# Fitting a nanobody to the helices of a DUF1801 protein

Much of this site on a DUF1801 domain-containing protein from Rhodobacterales is helical surface, where acidic, basic and nonpolar side chains lie close together. A binder must cover the nonpolar patches while finding partners for the polar groups it shields from water. Here the binder is a nanobody, and both chains are numbered sequentially. All structures and binding changes are computational predictions, unconfirmed by measurement.

Target: MRTLIKSVAQADPTIGSVREERAWGQPSFRTPHKGIGTAVRLGRSKSGIPHLYVHCQTTLIADFRAKWGDDFAYDGNRGLAVTDPNDPRIADFIHSVLSYRLR

Starting nanobody: QVQLVESGGGLVQAGGSLRLSCAASGFPVSYYSMYWYRQAPGKEREWVAAIYSISGRTEYADSVKGRFTISRDNAKNTVYLQMNSLKPEDTAVYYCYVFVAGPYWGQGTQVTVSA

Predicted starting complex, target first:
């Protein structure tokens, strides 16, 4: 997941790079510039399934669910289950997080 | 296969207007954020405008804010850039960009703004 997140950022000149930090013991990634993107956290569900977590006030999970529905599993408005990190739609989700701007 | 084809560039006098089109194929434009970039001779490619997936929310670089408008027509699978009050510094090749499992660029369309 780290390598994929960094490669997605490098592929978009508006994003370019990410800063890795810790949020509640989990790796968290964001752009170094304010107002560009939002944070994505790497975590696991209680049952151990890898997840990408975002702020619950964003529309990121709702928009992804509107596109792909039951092809994926979700944790409310904040989490996307990652059972296949090679699914190209995971890269698309990461890009949408890193390019997400507040209104 | 993902493809982007820009059109609508040309020569225009300062203060004039142009409308660029980006015809997309291989993906629905409403599902993906779409971007306009530009590259002037001898300069790095720079971001100009974005229209975000699903919501259609728009963002602009400070240099074009208030003068340029990005929009989309989902039925035609096309994204537009309306450019008003053009200045000589807007002279560049304009590129459409999308990320669909990786980056895709169009071939570009030349915009030339004469004094």

The nanobody's CDR1 meets target Lys67, Trp68, Asp92, His95 and Ser99, while CDR2 reaches Asp63, Lys67 and Arg101. CDR3 and nearby framework residues cover target Val8, the stretch from Ala11 to Thr14, and the helix around Asp92. Each round modifies the parent, meaning the best design so far.

## Across the three binding loops

When tyrosine 31 to lysine, alanine 101 to lysine and proline 103 to tyrosine are introduced in round 1, the predicted complex is far weaker. In the parent, these positions rest on target Lys67 and Trp68, Pro88, and Ala11, respectively. The variant has no reliable pose, so charge repulsion or crowding remain conjectures.

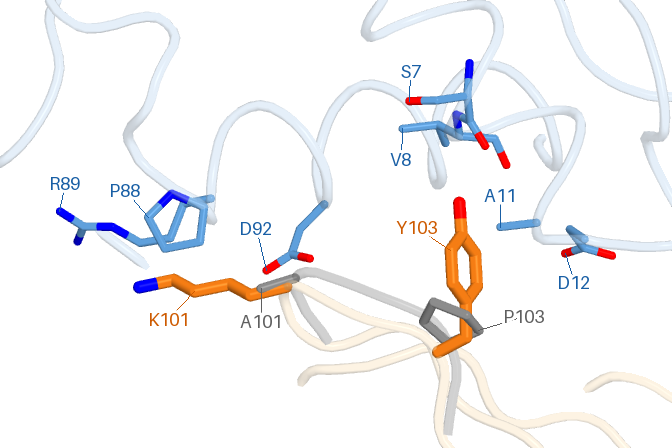
Proline 103 to tyrosine and alanine 101 to lysine are overlaid on the parent's pose near target Ala11, Pro88 and Asp92, with old side chains gray, new ones orange and target residues blue. These views use one predicted model apiece and draw its polar contacts as dashes; only those that persist from model to model count as bonds in the text.

Round 2 evaluates tyrosine 52 to histidine, serine 53 to asparagine and tyrosine 97 to isoleucine, and the prediction is strongly unfavorable. The parent's Tyr52 lies against target Arg101, its Ser53 grazes Asp63 and Lys67, and its Tyr97 hydrogen-bonds to the Ala11 backbone. The model cannot place the variant with confidence.

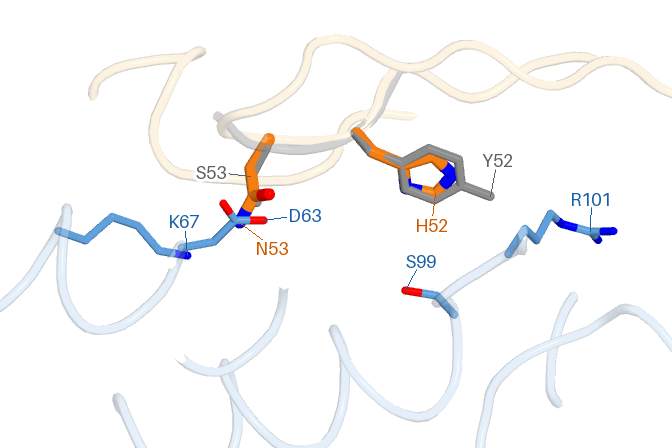
Tyrosine 52 to histidine and serine 53 to asparagine are overlaid on the parent's pose near target Asp63, Lys67 and Arg101.

What tyrosine 35 to tryptophan, tyrosine 52 to leucine and phenylalanine 99 to isoleucine produce in round 3 is much weaker predicted binding. The parent's Tyr35 bonds to target Ser99, and its Phe99 nestles among Val8, Ala91, Asp92 and His95. Isoleucine may fill that space poorly, but no dependable pose emerges and three changes are confounded.

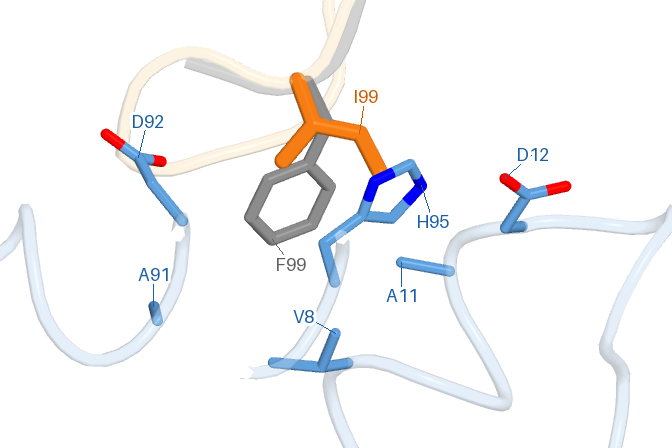
Phenylalanine 99 to isoleucine is overlaid on the parent's pose among target Val8, Ala91, Asp92 and His95.

With isoleucine 54 to asparagine, valine 100 to leucine and proline 103 to alanine in round 4, the modelled complex is far weaker. Asparagine puts a polar amide where the binder's Ile54 leans on target Asp63 and Lys67, while Val100 only brushes Asp92 and Pro103 touches Ala11. The variant's placement is too uncertain to identify a cause.

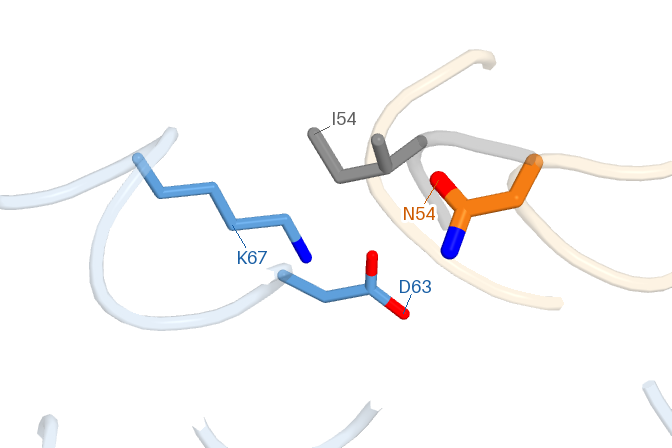
Isoleucine 54 to asparagine is shown beside target Asp63 and Lys67.

## The central helix and its flanks

Round 5 evaluates serine 33 to aspartate in CDR1, and the prediction is strongly favorable. The serine has no lasting contact with the target, whereas the aspartate hydrogen-bonds to target Ser96. Its longer reach and ability to accept a bond from a hydroxyl probably put an idle position to use. This variant becomes the parent.

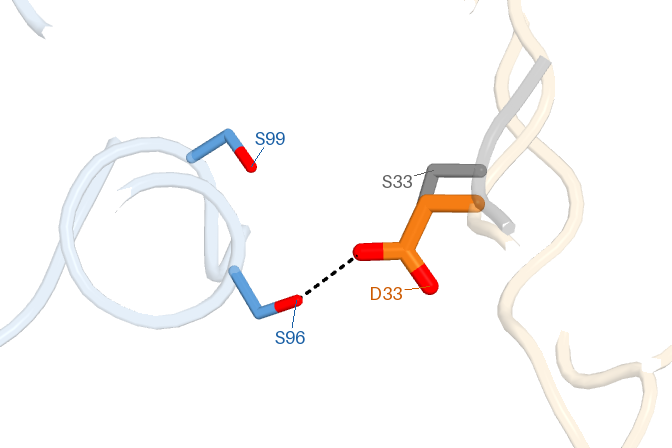
Serine 33 to aspartate is shown with target Ser96 and Ser99.

What tyrosine 35 to histidine, tyrosine 97 to lysine and alanine 101 to leucine produce in round 6 is much weaker predicted binding. The binder's Lys97 forms a salt bridge with target Asp12, and Leu101 reaches Pro88. However, position 35 loses its packing on His95 and its bond to Ser99, and position 97 no longer bonds to His95. The new contacts apparently cannot repay such losses, and the parent stays.

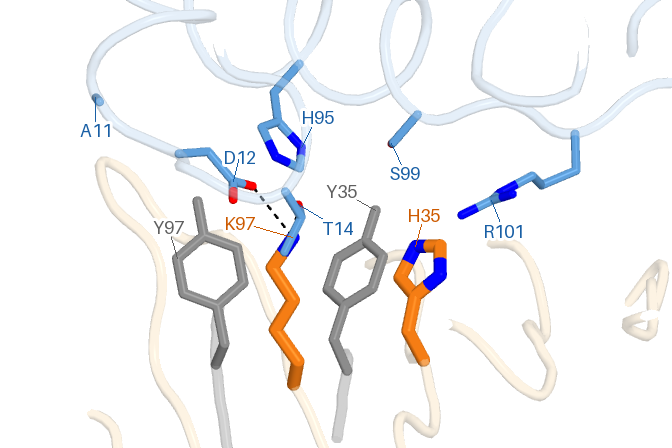
Tyrosine 97 to lysine and tyrosine 35 to histidine are shown with target Asp12, Thr14, His95 and Ser99.

When isoleucine 54 to proline, alanine 101 to glycine and proline 103 to alanine are introduced in round 7, the predicted complex is tighter. The binder's Pro54 still rests on target Asp63 and Lys67, though it leaves Ala66. Gly101 keeps the backbone bond to Asp92, and Ala103 still meets Ala11. Elsewhere, binder Tyr32 gains target Trp68 and binder Tyr52 gains target Leu102. Smaller side chains may let the loops settle better, though none can be credited individually. All three pass into the new parent.

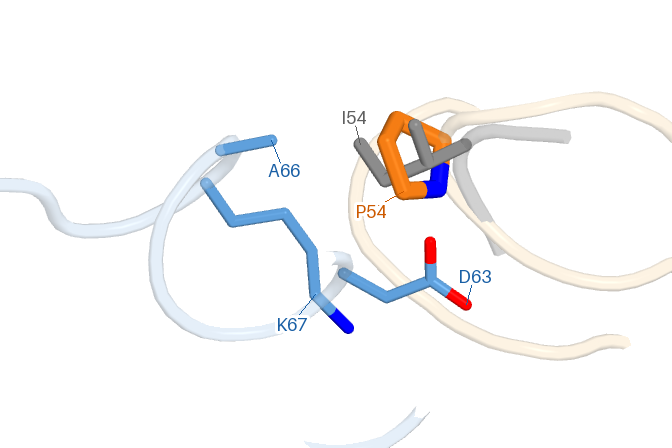
Isoleucine 54 to proline is shown beside target Asp63, Ala66 and Lys67.

## Around target Asp12 and the neighboring loops

Round 8 evaluates tyrosine 97 to phenylalanine, at the base of CDR3, and the prediction is unfavorable. The parent's tyrosine packs against target Asp12 and His95 and hydrogen-bonds to both. Phenylalanine keeps only the packing on Asp12. Since the two side chains differ by just a hydroxyl, that group seems to matter.

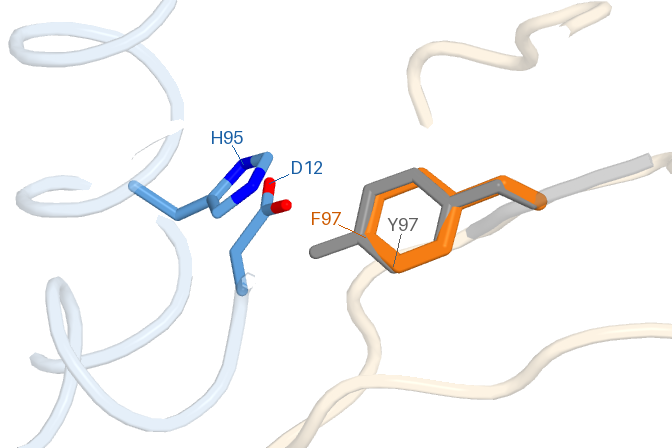
Tyrosine 97 to phenylalanine is shown with target Asp12 and His95.

What tyrosine 32 to tryptophan, glutamate 59 to aspartate and glycine 101 to tyrosine produce in round 9 is much weaker predicted binding. The binder's Trp32 adds contact with target Asp92, Tyr101 spreads over Pro88, Arg89 and Asp92, and Asp59 trades packing on Arg101 and Leu102 for a salt bridge to Arg103. Meanwhile, binder Tyr31, Phe99 and Ala103 lose packing on Lys67, Ala91 and Ala11, respectively. The added bulk may lever established contacts apart.

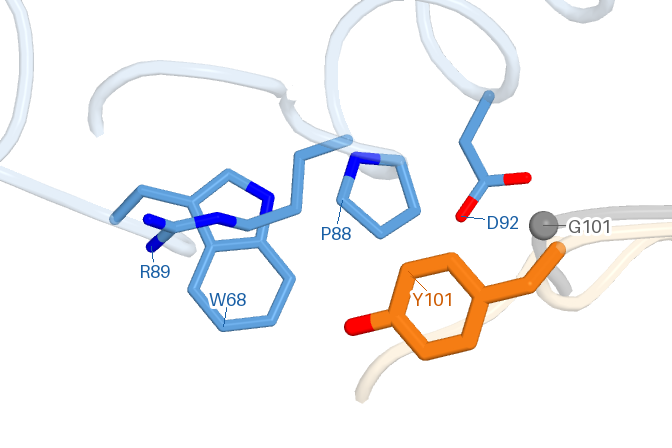
Glycine 101 to tyrosine is shown near target Trp68, Pro88, Arg89 and Asp92.

When tyrosine 97 to arginine is introduced in round 10, the modelled complex is far weaker. The arginine forms a salt bridge with target Asp12 and bonds to the Ala11 backbone, but abandons His95. As with lysine earlier, an opposite charge seems a poor replacement for a ring bearing a hydroxyl, perhaps because charged groups are costly to remove from water.

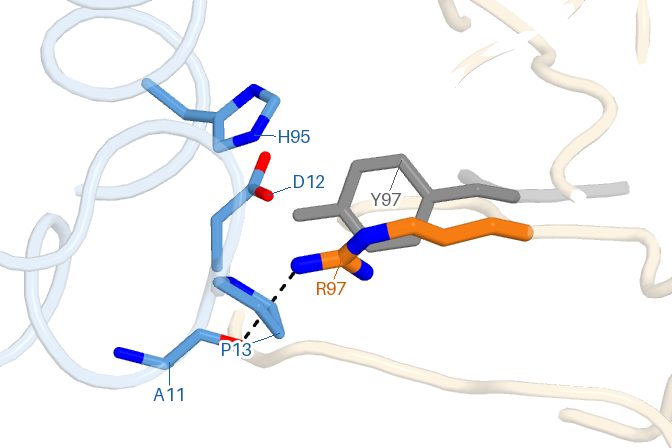
Tyrosine 97 to arginine is shown with target Ala11, Asp12, Pro13 and His95.

Round 11 evaluates tyrosine 32 to isoleucine, serine 53 to glutamate and tyrosine 97 to arginine, and the prediction is strongly unfavorable. The set removes the binder's ring beside target Trp68 and adds an acid near Asp63. No trustworthy pose results, and because the arginine is already damaging alone, little can be concluded about its companions.

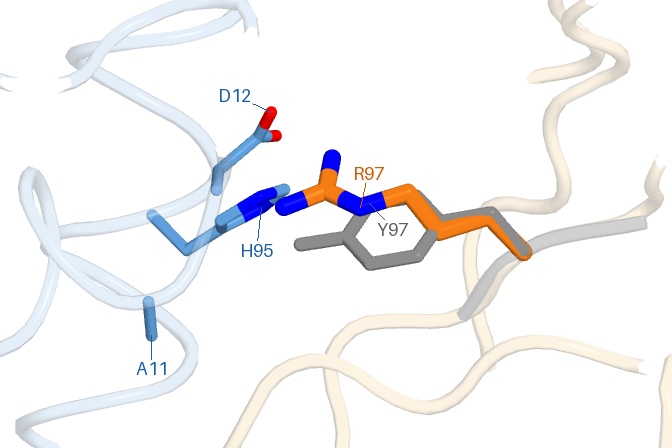
Tyrosine 97 to arginine is overlaid on the parent's pose near target Ala11, Asp12 and His95.

What serine 53 to asparagine produces in round 12 is much weaker predicted binding. Both side chains merely graze target Asp63 and Lys67, so direct contacts do not explain the drop. Binder Tyr32 loses Trp68 and binder Tyr52 loses Leu102, while Arg57 and Glu59 pick up contacts at the target's tail, which hints at a shift in how the loops sit.

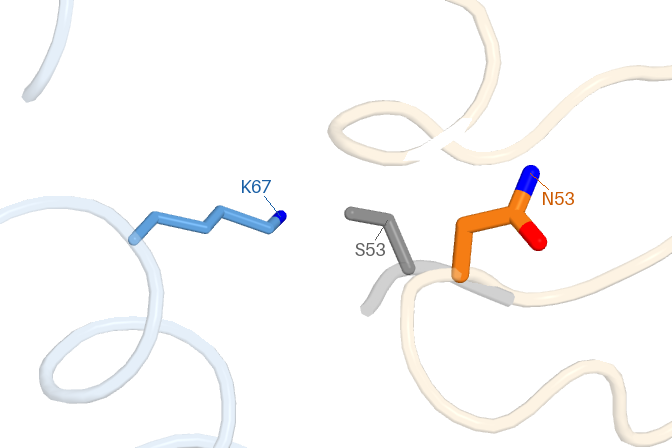
Serine 53 to asparagine is shown beside target Lys67.

When tyrosine 97 to aspartate is introduced in round 13, the predicted complex is far weaker. The ring's packing and hydrogen bonds vanish, and a carboxylate now sits close to target Asp12. Repulsion probably compounds the loss of the tyrosine.

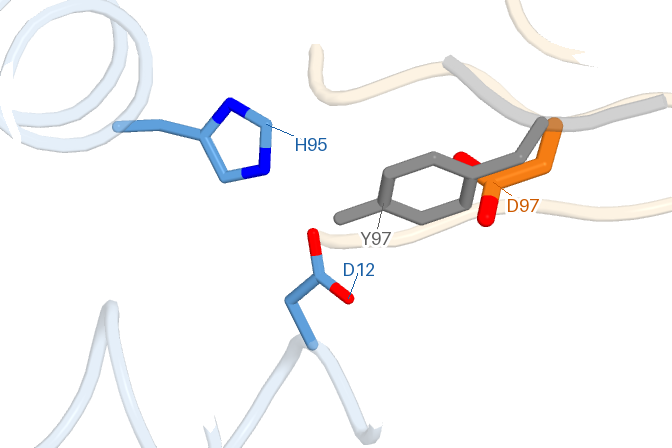
Tyrosine 97 to aspartate is shown with target Asp12 and His95.

## The target's C-terminal tail and adjoining helix

Round 14 evaluates tyrosine 52 to glutamate in CDR2, and the prediction is strongly unfavorable. The parent's tyrosine bonds to the backbone of target Arg101 and packs on Leu102. Glutamate exchanges these for a salt bridge with Arg103 but also lies near target Asp63, and binder Pro54 loses Lys67. Repulsion from the neighboring acid plausibly outweighs the new ion pair.

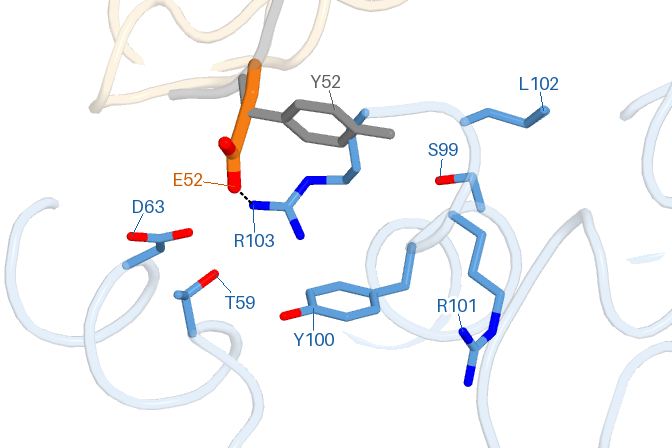
Tyrosine 52 to glutamate is shown with target Asp63, Arg101, Leu102 and Arg103.

What tyrosine 52 to alanine, valine 100 to lysine and alanine 103 to proline produce in round 15 is tighter predicted binding. The binder's Ala52 gives up the tyrosine's contacts and touches target Arg103, which now forms a salt bridge with binder Asp33. Framework Trp47 moves its contact from target Arg101 to Leu102. Binder Lys100, like the valine, hardly reaches Asp92, and the restored proline still meets Ala11. A small, neutral residue at 52 may make room for the arginine, although this substitution is never tested alone. The variant becomes the parent.

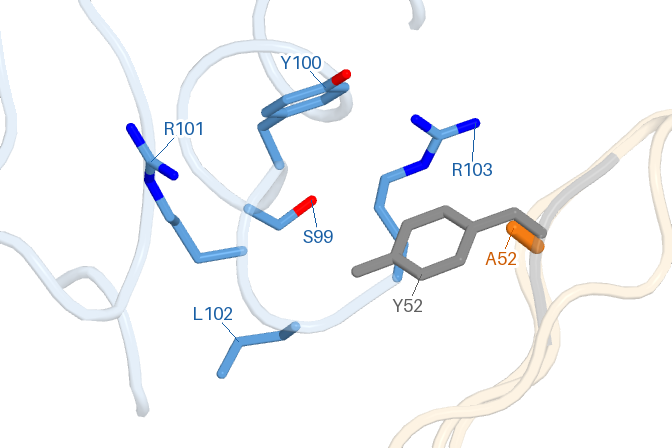
Tyrosine 52 to alanine is shown beside target Ser99 through Arg103.

When tyrosine 35 to leucine is introduced in round 16, the modelled complex is weaker. The tyrosine packs on target His95 and hydrogen-bonds to Ser99, whereas leucine holds no stable contact. Binder Asp33 also loses its bond to Ser96. Leucine presumably lacks both the reach and the polar tip needed here, and the parent is retained.

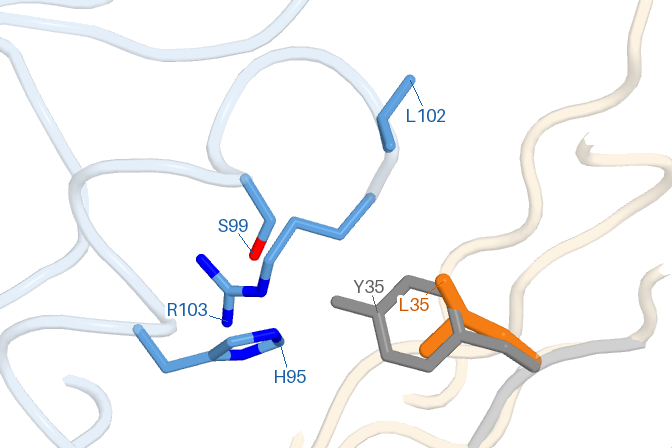
Tyrosine 35 to leucine is shown with target His95, Ser99, Leu102 and Arg103.

## The interface as a whole

The best design comes from round 15. It has a confidently modelled interface and is predicted to bind far better than the starting nanobody, from which it differs by Asp33, Ala52, Pro54, Lys100 and Gly101.

Final nanobody: QVQLVESGGGLVQAGGSLRLSCAASGFPVSYYDMYWYRQAPGKEREWVAAIASPSGRTEYADSVKGRFTISRDNAKNTVYLQMNSLKPEDTAVYYCYVFKGGPYWGQGTQVTVSA

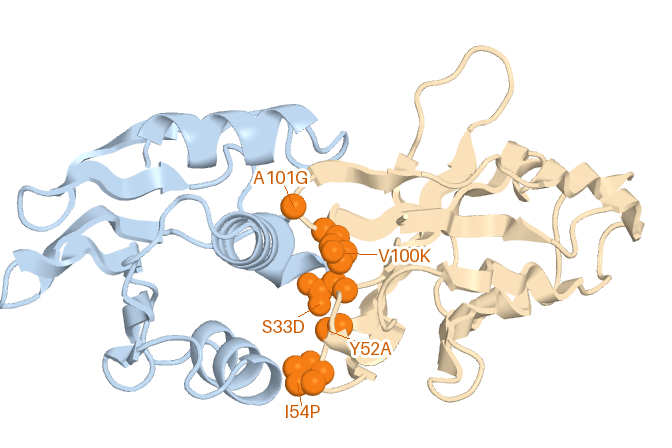
The final complex is shown with the target pale blue, the binder pale orange and the side chains that differ from the start as orange spheres.

The predictions favor aspartate at binder position 33, to engage target Ser96 and Arg103, and tyrosines at 35 and 97, whose rings and hydroxyls suit His95 and Ser99 in the first case and Asp12 in the second. Binder Phe99 spans the patch around target Val8 and Ala91, Tyr31 and Tyr32 cover Trp68, and framework Tyr37 and Trp105 rest on Pro13, though none of these is tested individually.

Around this core, the predictions favor compact residues: serine at 53 and, on the evidence of combined substitutions, alanine at 52, proline at 54 and glycine at 101. They disfavor either charge at 97, glutamate at 52, asparagine at 53 and leucine at 35, and bulky residues at 101 appear only in variants that fare poorly. On this target, a new salt bridge looks most useful when it leaves the central tyrosines in place and brings no like charges together.